# Minibinder changes at a site on an archaeal pyridoxamine 5'-phosphate oxidase

A tryptophan on a helix is the landmark of this site on an archaeal pyridoxamine 5'-phosphate oxidase. The site also takes in strands bearing valines, a proline and an arginine, and loops with acidic residues and a second tryptophan. The binder is a helical minibinder of 77 residues.

Target sequence: MKDTASKVKFSKKEIQFLEQNELCRFATASKKGEPHIVPVSYVFHEGFPYIVTDYGTKKLKNLKQNPHAAILVDTAGTQKLLLISGSVAIIEKGEEYRNLYKIFHEKLDWVKRDPWKEGEAPFVRINPTFKAGWGLRDEK

Starting binder: MKKITELSDEEIDELIKAKKKNDPLFKKYLELLKKGGWTGKHAKEMDELVDEIAKKENKSAQEIIADLMILEAKMKQ

In silico complex, binder last:
């Protein structure tokens, strides 16, 4: 399996913003276009946002029918935001899975409190094809 | 009961206090949030909880998600 390189690049300030935050709004849609949006934790790692979900969820059902997602990261009161959308890959096992689990466990307290085993919850990578930001002007 | 968006700050505070004390579905919501909410291995339970509340209150799942997010935002103030 080959990695798909992201066509969207993030500035240093955008990377910092994504790395300093843990919550986003995660949007999916059914194949008929019925939208679904919920708050989720995410991790930004090596150019990609990741979430983890559960089998049998609405978001995972949507992604299997329509492998596109968007996240919005914003901070209340600071007028900073970053919208990212793109295609989705689902990661269920293997070395990539175990590496993502370690990263999530290190960053998110709720993962530390309630750990799980490989195969119990799939990771979702967003491969960005679009971004739009506000309040994150790069100095260059 | 009126829509959450029509309540005063004091009315929302009293609603939260009452739900924390007397509403087992709201208590379960708070426990699931501590475990990642819609993220992670308990996200199916969160979806099912939202559907259960939606049925009880005769609302859509989307309305329940919105209500819960408003209550959570107030609790963080």
């Amino acid at each position: 399996m080959k990695d798909t390189a992201s066509k969207v690049k993030f500035s240093k300030k955008e990377i910092q913003f994504l790395e300093q935050n843990e919550l986003c709004r995660f949007a999916t849609a059914s194949k008929k276009g019925e939208p679904h949006i919920v708050p989720v934790s995410y991790v930004f790692h090596e150019g990609f946002p990741y979430i983890v979900t559960d089998y049998g969820t609405k978001k995972l059902k949507n992604l299997k029918q329509n492998p596109h997602a968007a996240i919005l990261v914003d901070t209340a009161g600071t007028q900073k935001l970053l919208l990212i959308s793109g295609s989705v890959a689902i990661i269920e096992k293997g070395e990539e899975y175990r590496n993502l689990y370690k990263i999530f466990h290190e960053k998110l307290d709720w993962v530390k409190r309630d750990p799980w085993k490989e195969g119990e919850a799939p990771f979702v990578r967003i491969n960005p094809t679009f971004k739009a930001g506000w309040g994150l002007r790069d100095e260059k | 009961m009126k829509k959450i968006t029509e309540l005063s700050d004091e009315e929302i505070d009293e609603l939260i206090k009452a739900k924390k004390k007397n509403d087992p579905l709201f208590k379960k919501y708070l426990e699931l949030l501590k475990k990642g909410g819609w993220t992670g291995k308990h996200a199916k339970e969160m979806d099912e909880l939202v559907d259960e509340i939606a049925k009880k209150e005769n609302k859509s799942a989307q309305e329940i998600i919105a209500d819960l997010m408003i209550l959570e935002a107030k609790m963080k103030q």

All structures and binding effects described here come from prediction, and none has been measured.

The starting binder meets the target through its loop at positions 38 to 42, the helices on either side, and Ile65 and Met69 on its fourth helix. Each mutant is made from, and compared with, the reference: the best design so far, initially the starting binder.

## Threonine 39 to leucine and glycine 40 to valine

With threonine 39 changed to leucine and glycine 40 to valine, the modelled interface deteriorates sharply. In the reference, binder Thr39 hydrogen-bonds to the backbone of target Ser41 and packs against Ser41, Val52 and Trp110, while binder Gly40 makes a backbone-to-backbone hydrogen bond with target Val52. The mutant cannot be placed reliably. Leucine has no hydroxyl and valine adds bulk where the backbones meet, so either could be responsible. Neither is kept.

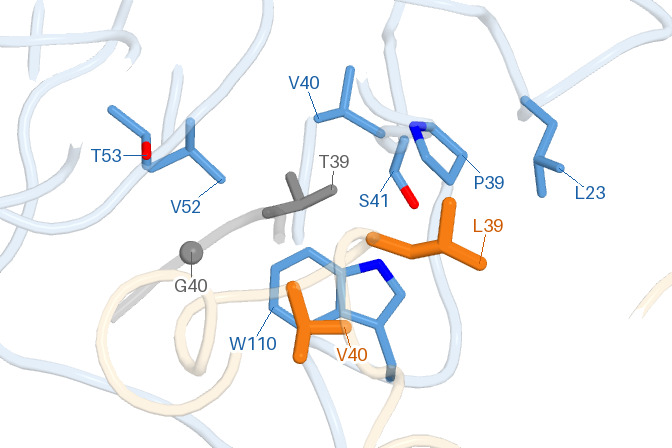
Threonine 39 to leucine and glycine 40 to valine near target Ser41, Val52 and Trp110, with old side chains gray, new ones orange and target residues blue. Here and below, any dashes link polar atoms that lie close in one sampled model; the discussion ignores those that don't recur across predictions.

## Lysine 34 to arginine

Changing lysine 34 to arginine, in the second helix, leaves the modelled interface about level. Both residues make a backbone hydrogen bond with target Arg113. The arginine brings its positive charge close to Arg113, and binder Lys41 loses its salt bridge to target Glu120, without evident net cost. Lys34 stays.

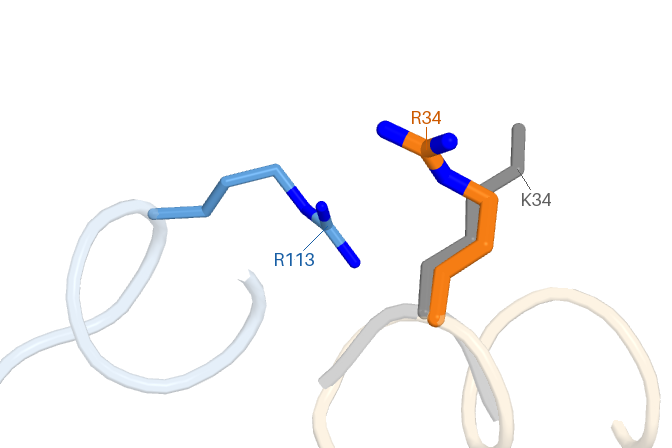
Lysine 34 to arginine beside target Arg113.

## Glycine 40 to tyrosine

Glycine 40 to tyrosine is strongly disfavored by the calculation. Where glycine pairs with the backbone of target Val52, tyrosine yields no dependable pose. A side chain here probably hinders the close approach or loop shape that glycine allows. Gly40 stays.

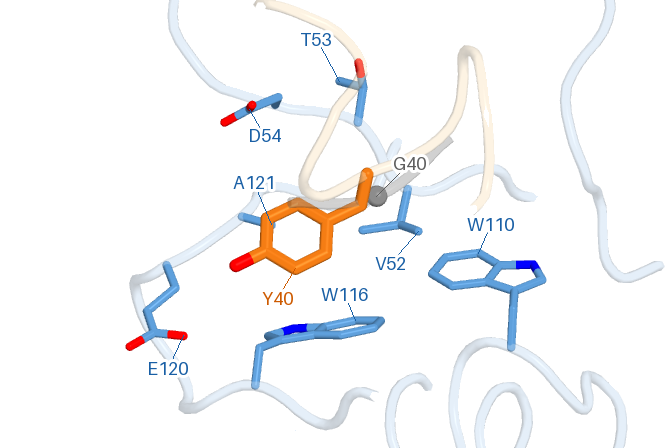
Glycine 40 to tyrosine among target Val52, Asp54, Trp110 and Trp116.

## Threonine 39 to asparagine and lysine 41 to arginine

Threonine 39 to asparagine, together with lysine 41 to arginine, makes little difference to the calculation. Asn39 preserves the hydrogen bond to target Ser41 and the packing on Ser41 and Trp110, trading Val52 for Val40. Like the lysine, Arg41 forms salt bridges with target Asp114 and Glu120, bonds to the Pro115 backbone and lies against Trp116; it also packs on Glu120. Binder Ala43 gains a backbone hydrogen bond with target Asp54, while binder Lys44 stops packing there. The pair largely reproduces the existing chemistry and is not adopted.

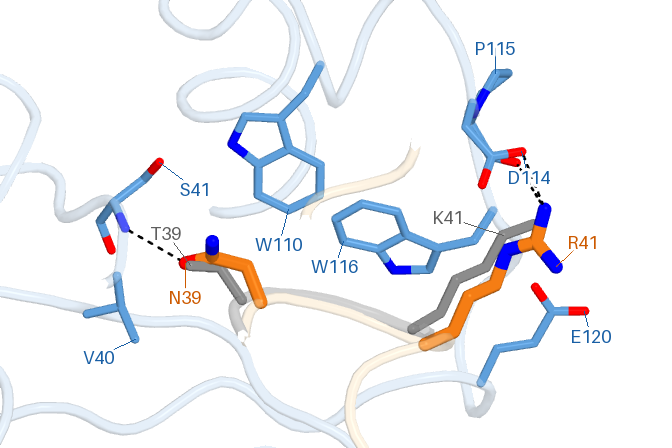
Threonine 39 to asparagine and lysine 41 to arginine with target Ser41, Trp110, Asp114, Trp116 and Glu120.

## Alanine 43 to threonine

When alanine 43 in the third helix becomes threonine, the modelled interface deteriorates greatly. The alanine only grazes target Thr53, Asp54, Thr57 and Lys59, yet the mutant has no trustworthy placement. A branched side chain may not fit this space, and threonine is also less suited to a helix. Ala43 stays.

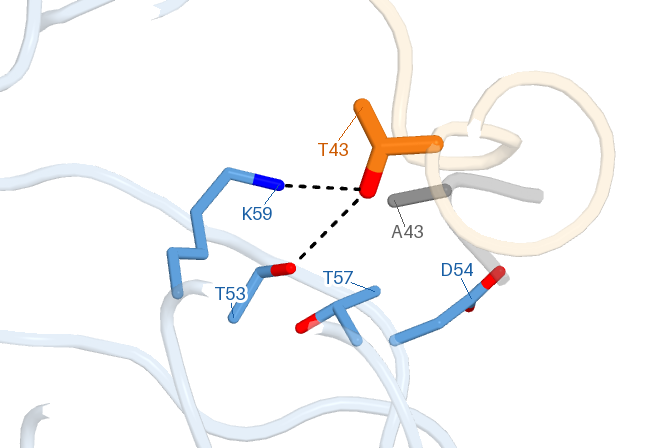
Alanine 43 to threonine near target Thr53, Asp54, Thr57 and Lys59.

## Methionine 69 to glutamate

Changing methionine 69 to glutamate improves the modelled interface. The methionine packs against target Arg25 and Pro39. Glutamate retains the Pro39 contact and forms a salt bridge with Arg25, and binder Gln62 gains a hydrogen bond to the backbone of target Pro35. Giving the arginine an opposite charge in place of a nonpolar neighbor is the likely benefit. This mutant becomes the reference.

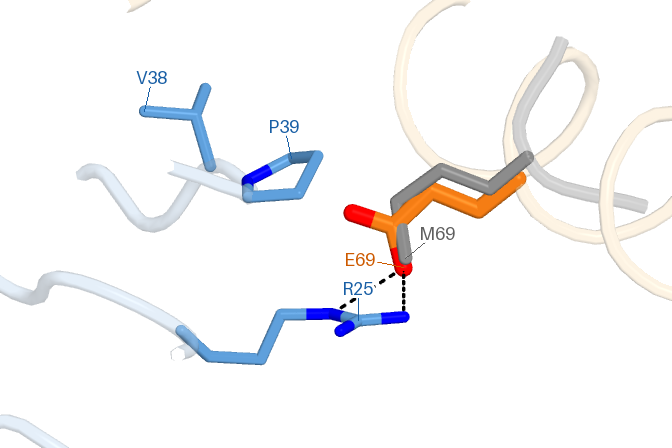
Methionine 69 to glutamate facing target Arg25, Val38 and Pro39.

## Threonine 39 to asparagine and isoleucine 65 to leucine

The calculation disfavors threonine 39 to asparagine combined with isoleucine 65 to leucine. Asn39 again holds the bond to target Ser41 but gives up Val52. Ile65 packs on target Val38, whereas Leu65 merely brushes His36 and Val38. Binder Gln62 loses its bond to target Pro35, and binder Glu69 its packing on target Pro39. A looser fourth helix is a plausible cause, since Asn39 is tolerated in the earlier pair, but neither change is tested alone. Both are dropped.

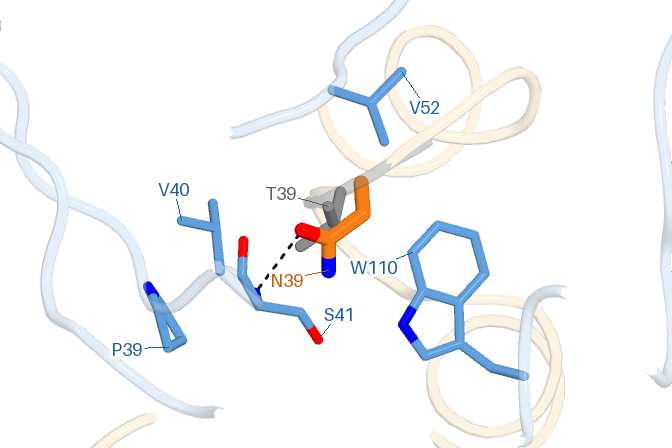
Threonine 39 to asparagine, one change of the pair, near target Val40, Ser41, Val52 and Trp110.

## Glycine 40 to histidine

With glycine 40 changed to histidine, the modelled interface deteriorates. Histidine packs against target Val52, Thr53, Trp116 and Ala121 and hydrogen-bonds to Asp54, but glycine's backbone pairing with Val52 disappears. Binder Thr39 moves its hydrogen bond from target Ser41 to Val52 and leaves Val40, and binder Lys34 loses its bond to target Arg113. Binder Lys41 and Ala43 gain contacts with target Asp114 and Asp54, respectively. The new contacts apparently fail to repay the disturbance of the loop, so Gly40 stays.

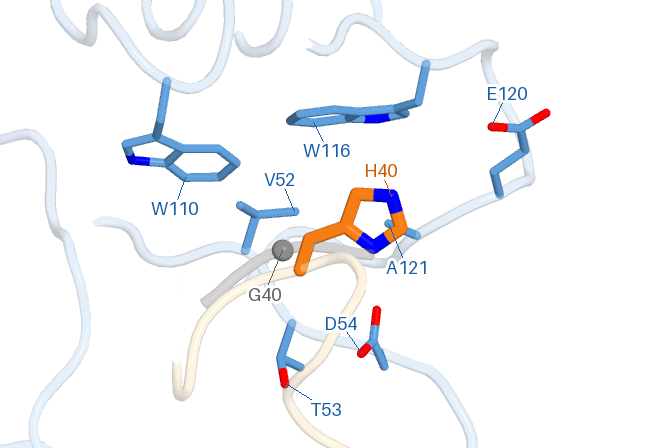
Glycine 40 to histidine among target Val52, Thr53, Asp54, Trp116 and Ala121.

## Tryptophan 38 to phenylalanine and glutamate 72 to aspartate

Tryptophan 38 to phenylalanine, made with glutamate 72 to aspartate, is favored by the calculation. Phe38 does what the tryptophan does, packing on target Val38 and Pro39 and making a backbone hydrogen bond with Lys59. Neither acid at binder position 72, in the fourth helix, has a lasting target contact. Binder Gln62 shifts its hydrogen bond from the backbone of target Pro35 to that of Ile37, and binder Thr39 leaves target Val40. The smaller ring evidently suffices for this nonpolar patch, but the contacts do not explain the gain or assign it to either change. Both enter the reference.

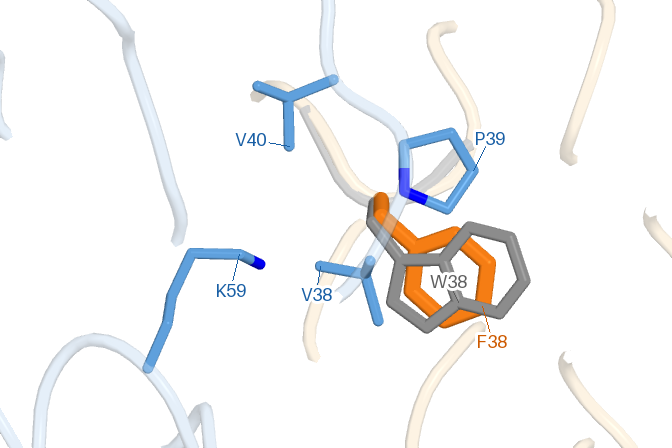
Tryptophan 38 to phenylalanine, one change of the pair, by target Val38, Pro39 and Lys59.

## Aspartate 47 to threonine

Aspartate 47 to threonine causes a large deterioration in the modelled interface. From the third helix, the aspartate packs on target Thr57 and hydrogen-bonds to the backbone of Lys58; with threonine, the binder's position is uncertain. A carboxylate is well suited to accepting a bond from a backbone amide near a lysine, and a neutral side chain probably cannot substitute. Asp47 stays.

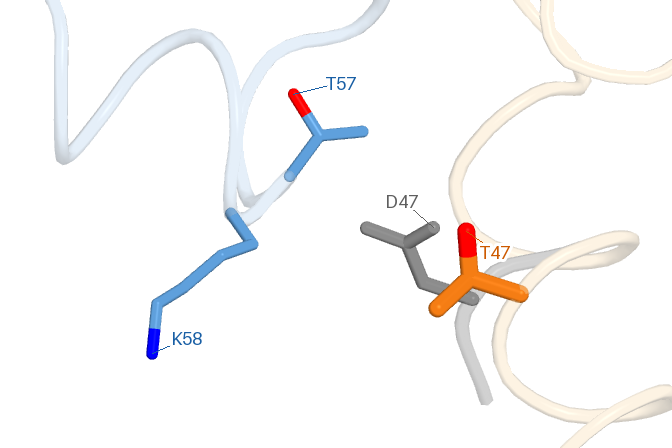
Aspartate 47 to threonine next to target Thr57 and Lys58.

## Threonine 39 to serine

The modelled interface improves on changing threonine 39 to serine. Serine keeps the hydrogen bond to the backbone of target Ser41 and the contact with Trp110, while shedding the packing on Ser41 and Val52. Removing a methyl group may let the loop settle more easily, although the contacts alone do not show why. Ser39 joins the reference.

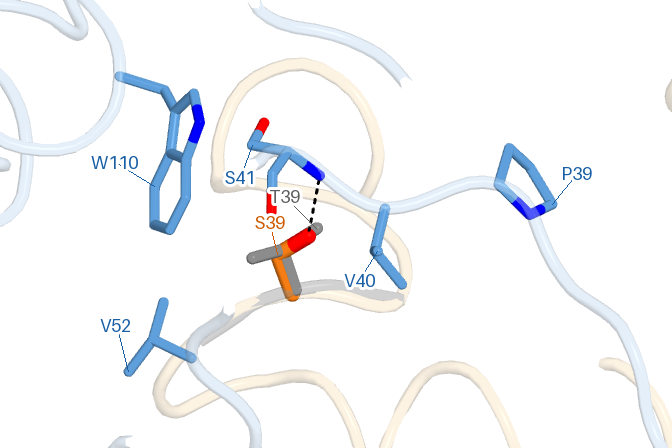
Threonine 39 to serine near target Ser41, Val52 and Trp110.

## Threonine 5 to serine

Threonine 5 to serine is about neutral in the calculation. Neither residue, in a loop near the binder's N-terminus, steadily touches the target. The reference is unchanged.

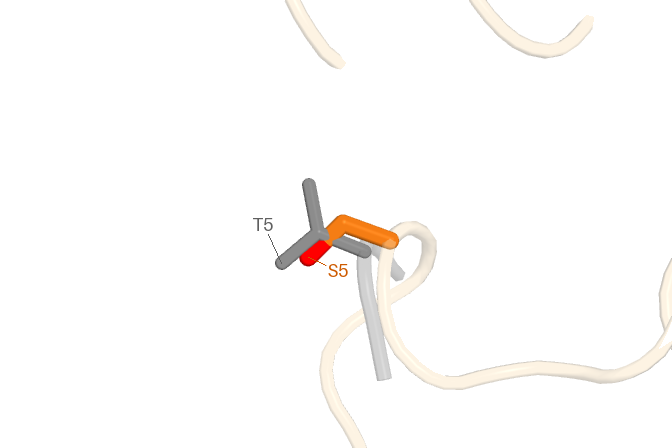
Threonine 5 to serine, with no target residue close enough to draw.

## Threonine 5 to serine and alanine 18 to glutamate

Pairing threonine 5 to serine with alanine 18 to glutamate leaves the modelled interface much as it is. Neither position has a stable target contact before or after, so the new charge on the first helix finds no partner there. The pair is not kept.

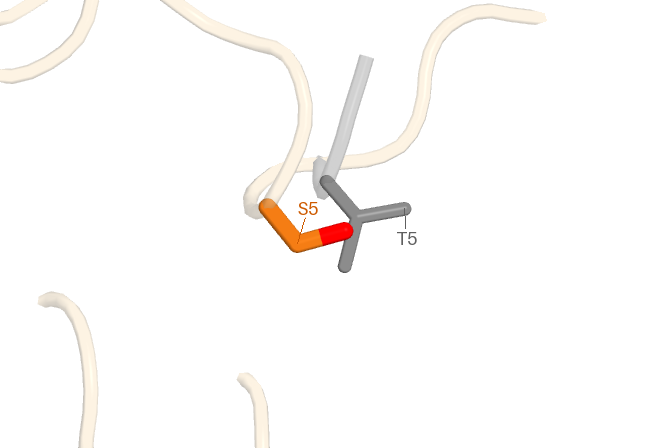
Threonine 5 to serine, one change of the pair, with no target residue in range.

## Aspartate 47 to leucine and isoleucine 65 to methionine

Aspartate 47 to leucine with isoleucine 65 to methionine is heavily disfavored by the calculation. No credible pose replaces the one in which Asp47 meets target Thr57 and Lys58 and Ile65 rests on target Val38. Leucine's side chain cannot hydrogen-bond, which fits the threonine result at position 47, but the methionine may contribute too. Both are discarded.

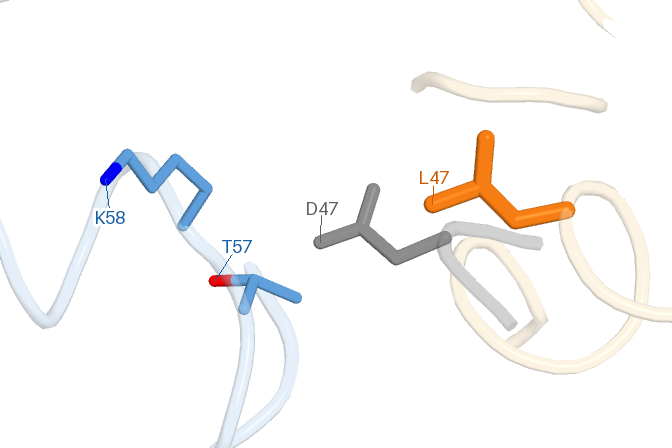
Aspartate 47 to leucine, one change of the pair, next to target Thr57 and Lys58.

## Isoleucine 16 to valine

Changing isoleucine 16 to valine has no appreciable predicted effect. This first-helix position makes no persistent target contact with either side chain. Ile16 stays.

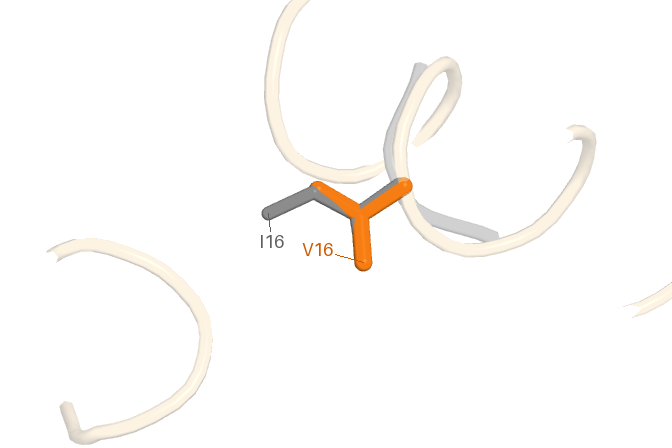
Isoleucine 16 to valine, with no target residue near enough to show.

## Histidine 42 to aspartate and glutamate 69 to tyrosine

With histidine 42 changed to aspartate and glutamate 69 to tyrosine, the modelled interface deteriorates severely. In the reference, His42 hydrogen-bonds to target Asp114, and Glu69 pairs with target Arg25 and packs on Pro39. The mutant has no reliable pose. Aspartate could repel Asp114, and tyrosine cannot form the salt bridge, but their effects cannot be separated. Neither is kept.

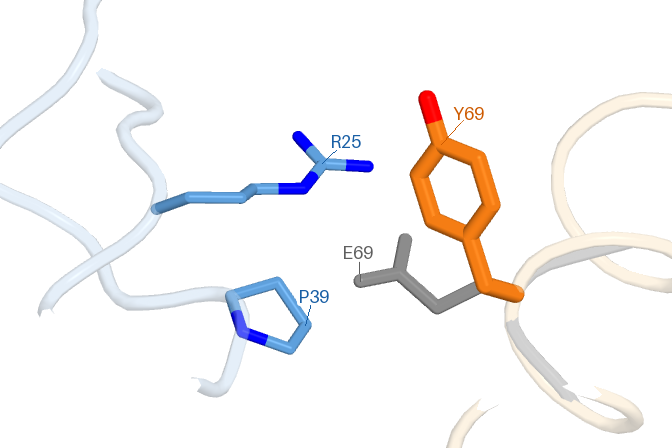
Glutamate 69 to tyrosine near target Arg25 and Pro39, with the mutant laid onto the earlier design's pose.

## Threonine 5 to serine and isoleucine 12 to leucine

The calculation is largely indifferent to threonine 5 to serine plus isoleucine 12 to leucine. Both changes are conservative, and neither the loop position nor the first-helix position engages the target steadily. The reference stands.

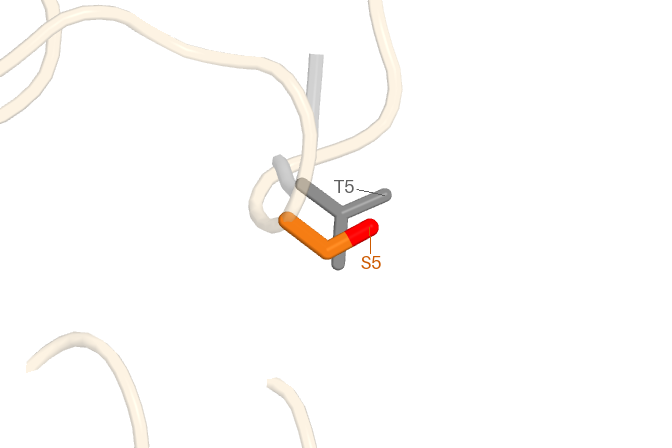
Threonine 5 to serine, one change of the pair, with no target residue nearby to draw.

## The resulting design

The best design carries tryptophan 38 to phenylalanine, threonine 39 to serine, methionine 69 to glutamate and glutamate 72 to aspartate. Its interface is confidently predicted, and the calculation strongly favors it over the starting binder.

Final binder: MKKITELSDEEIDELIKAKKKNDPLFKKYLELLKKGGFSGKHAKEMDELVDEIAKKENKSAQEIIADLEILDAKMKQ

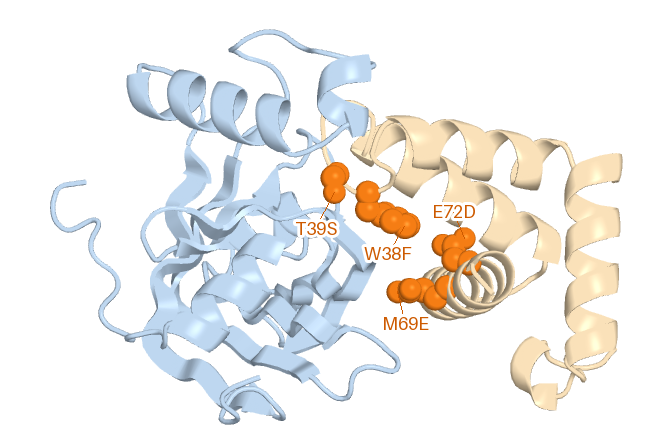
The whole final complex, with the target pale blue, the binder pale orange and side chains that differ from the start as orange spheres.

## What the predictions favor at this target

The binder's loop is the center of the modelled interface. The predictions favor an aromatic ring at binder position 38 over target Val38 and Pro39, a small hydroxyl side chain at 39 for the backbone of target Ser41, and glycine at 40 to pair with target Val52. A positive side chain at binder position 41 and histidine at 42 suit target Asp114.

Beyond the loop, the calculation favors alanine at binder position 43, aspartate at 47 for the backbone of target Lys58, and glutamate at 69 opposite target Arg25. Isoleucine at 65 is worth retaining against target Val38, though its replacements appear only in pairs. Binder Lys34 and Lys44 add backbone hydrogen bonds with target Arg113 and Asp54.

The predictions argue against added bulk at binder positions 40 and 43, against losing the carboxylate at 47, and against combining an acid at 42 with tyrosine at 69. The changes tried at 5, 12, 16 and 18, which lack steady target contacts, offer no clear predicted gain.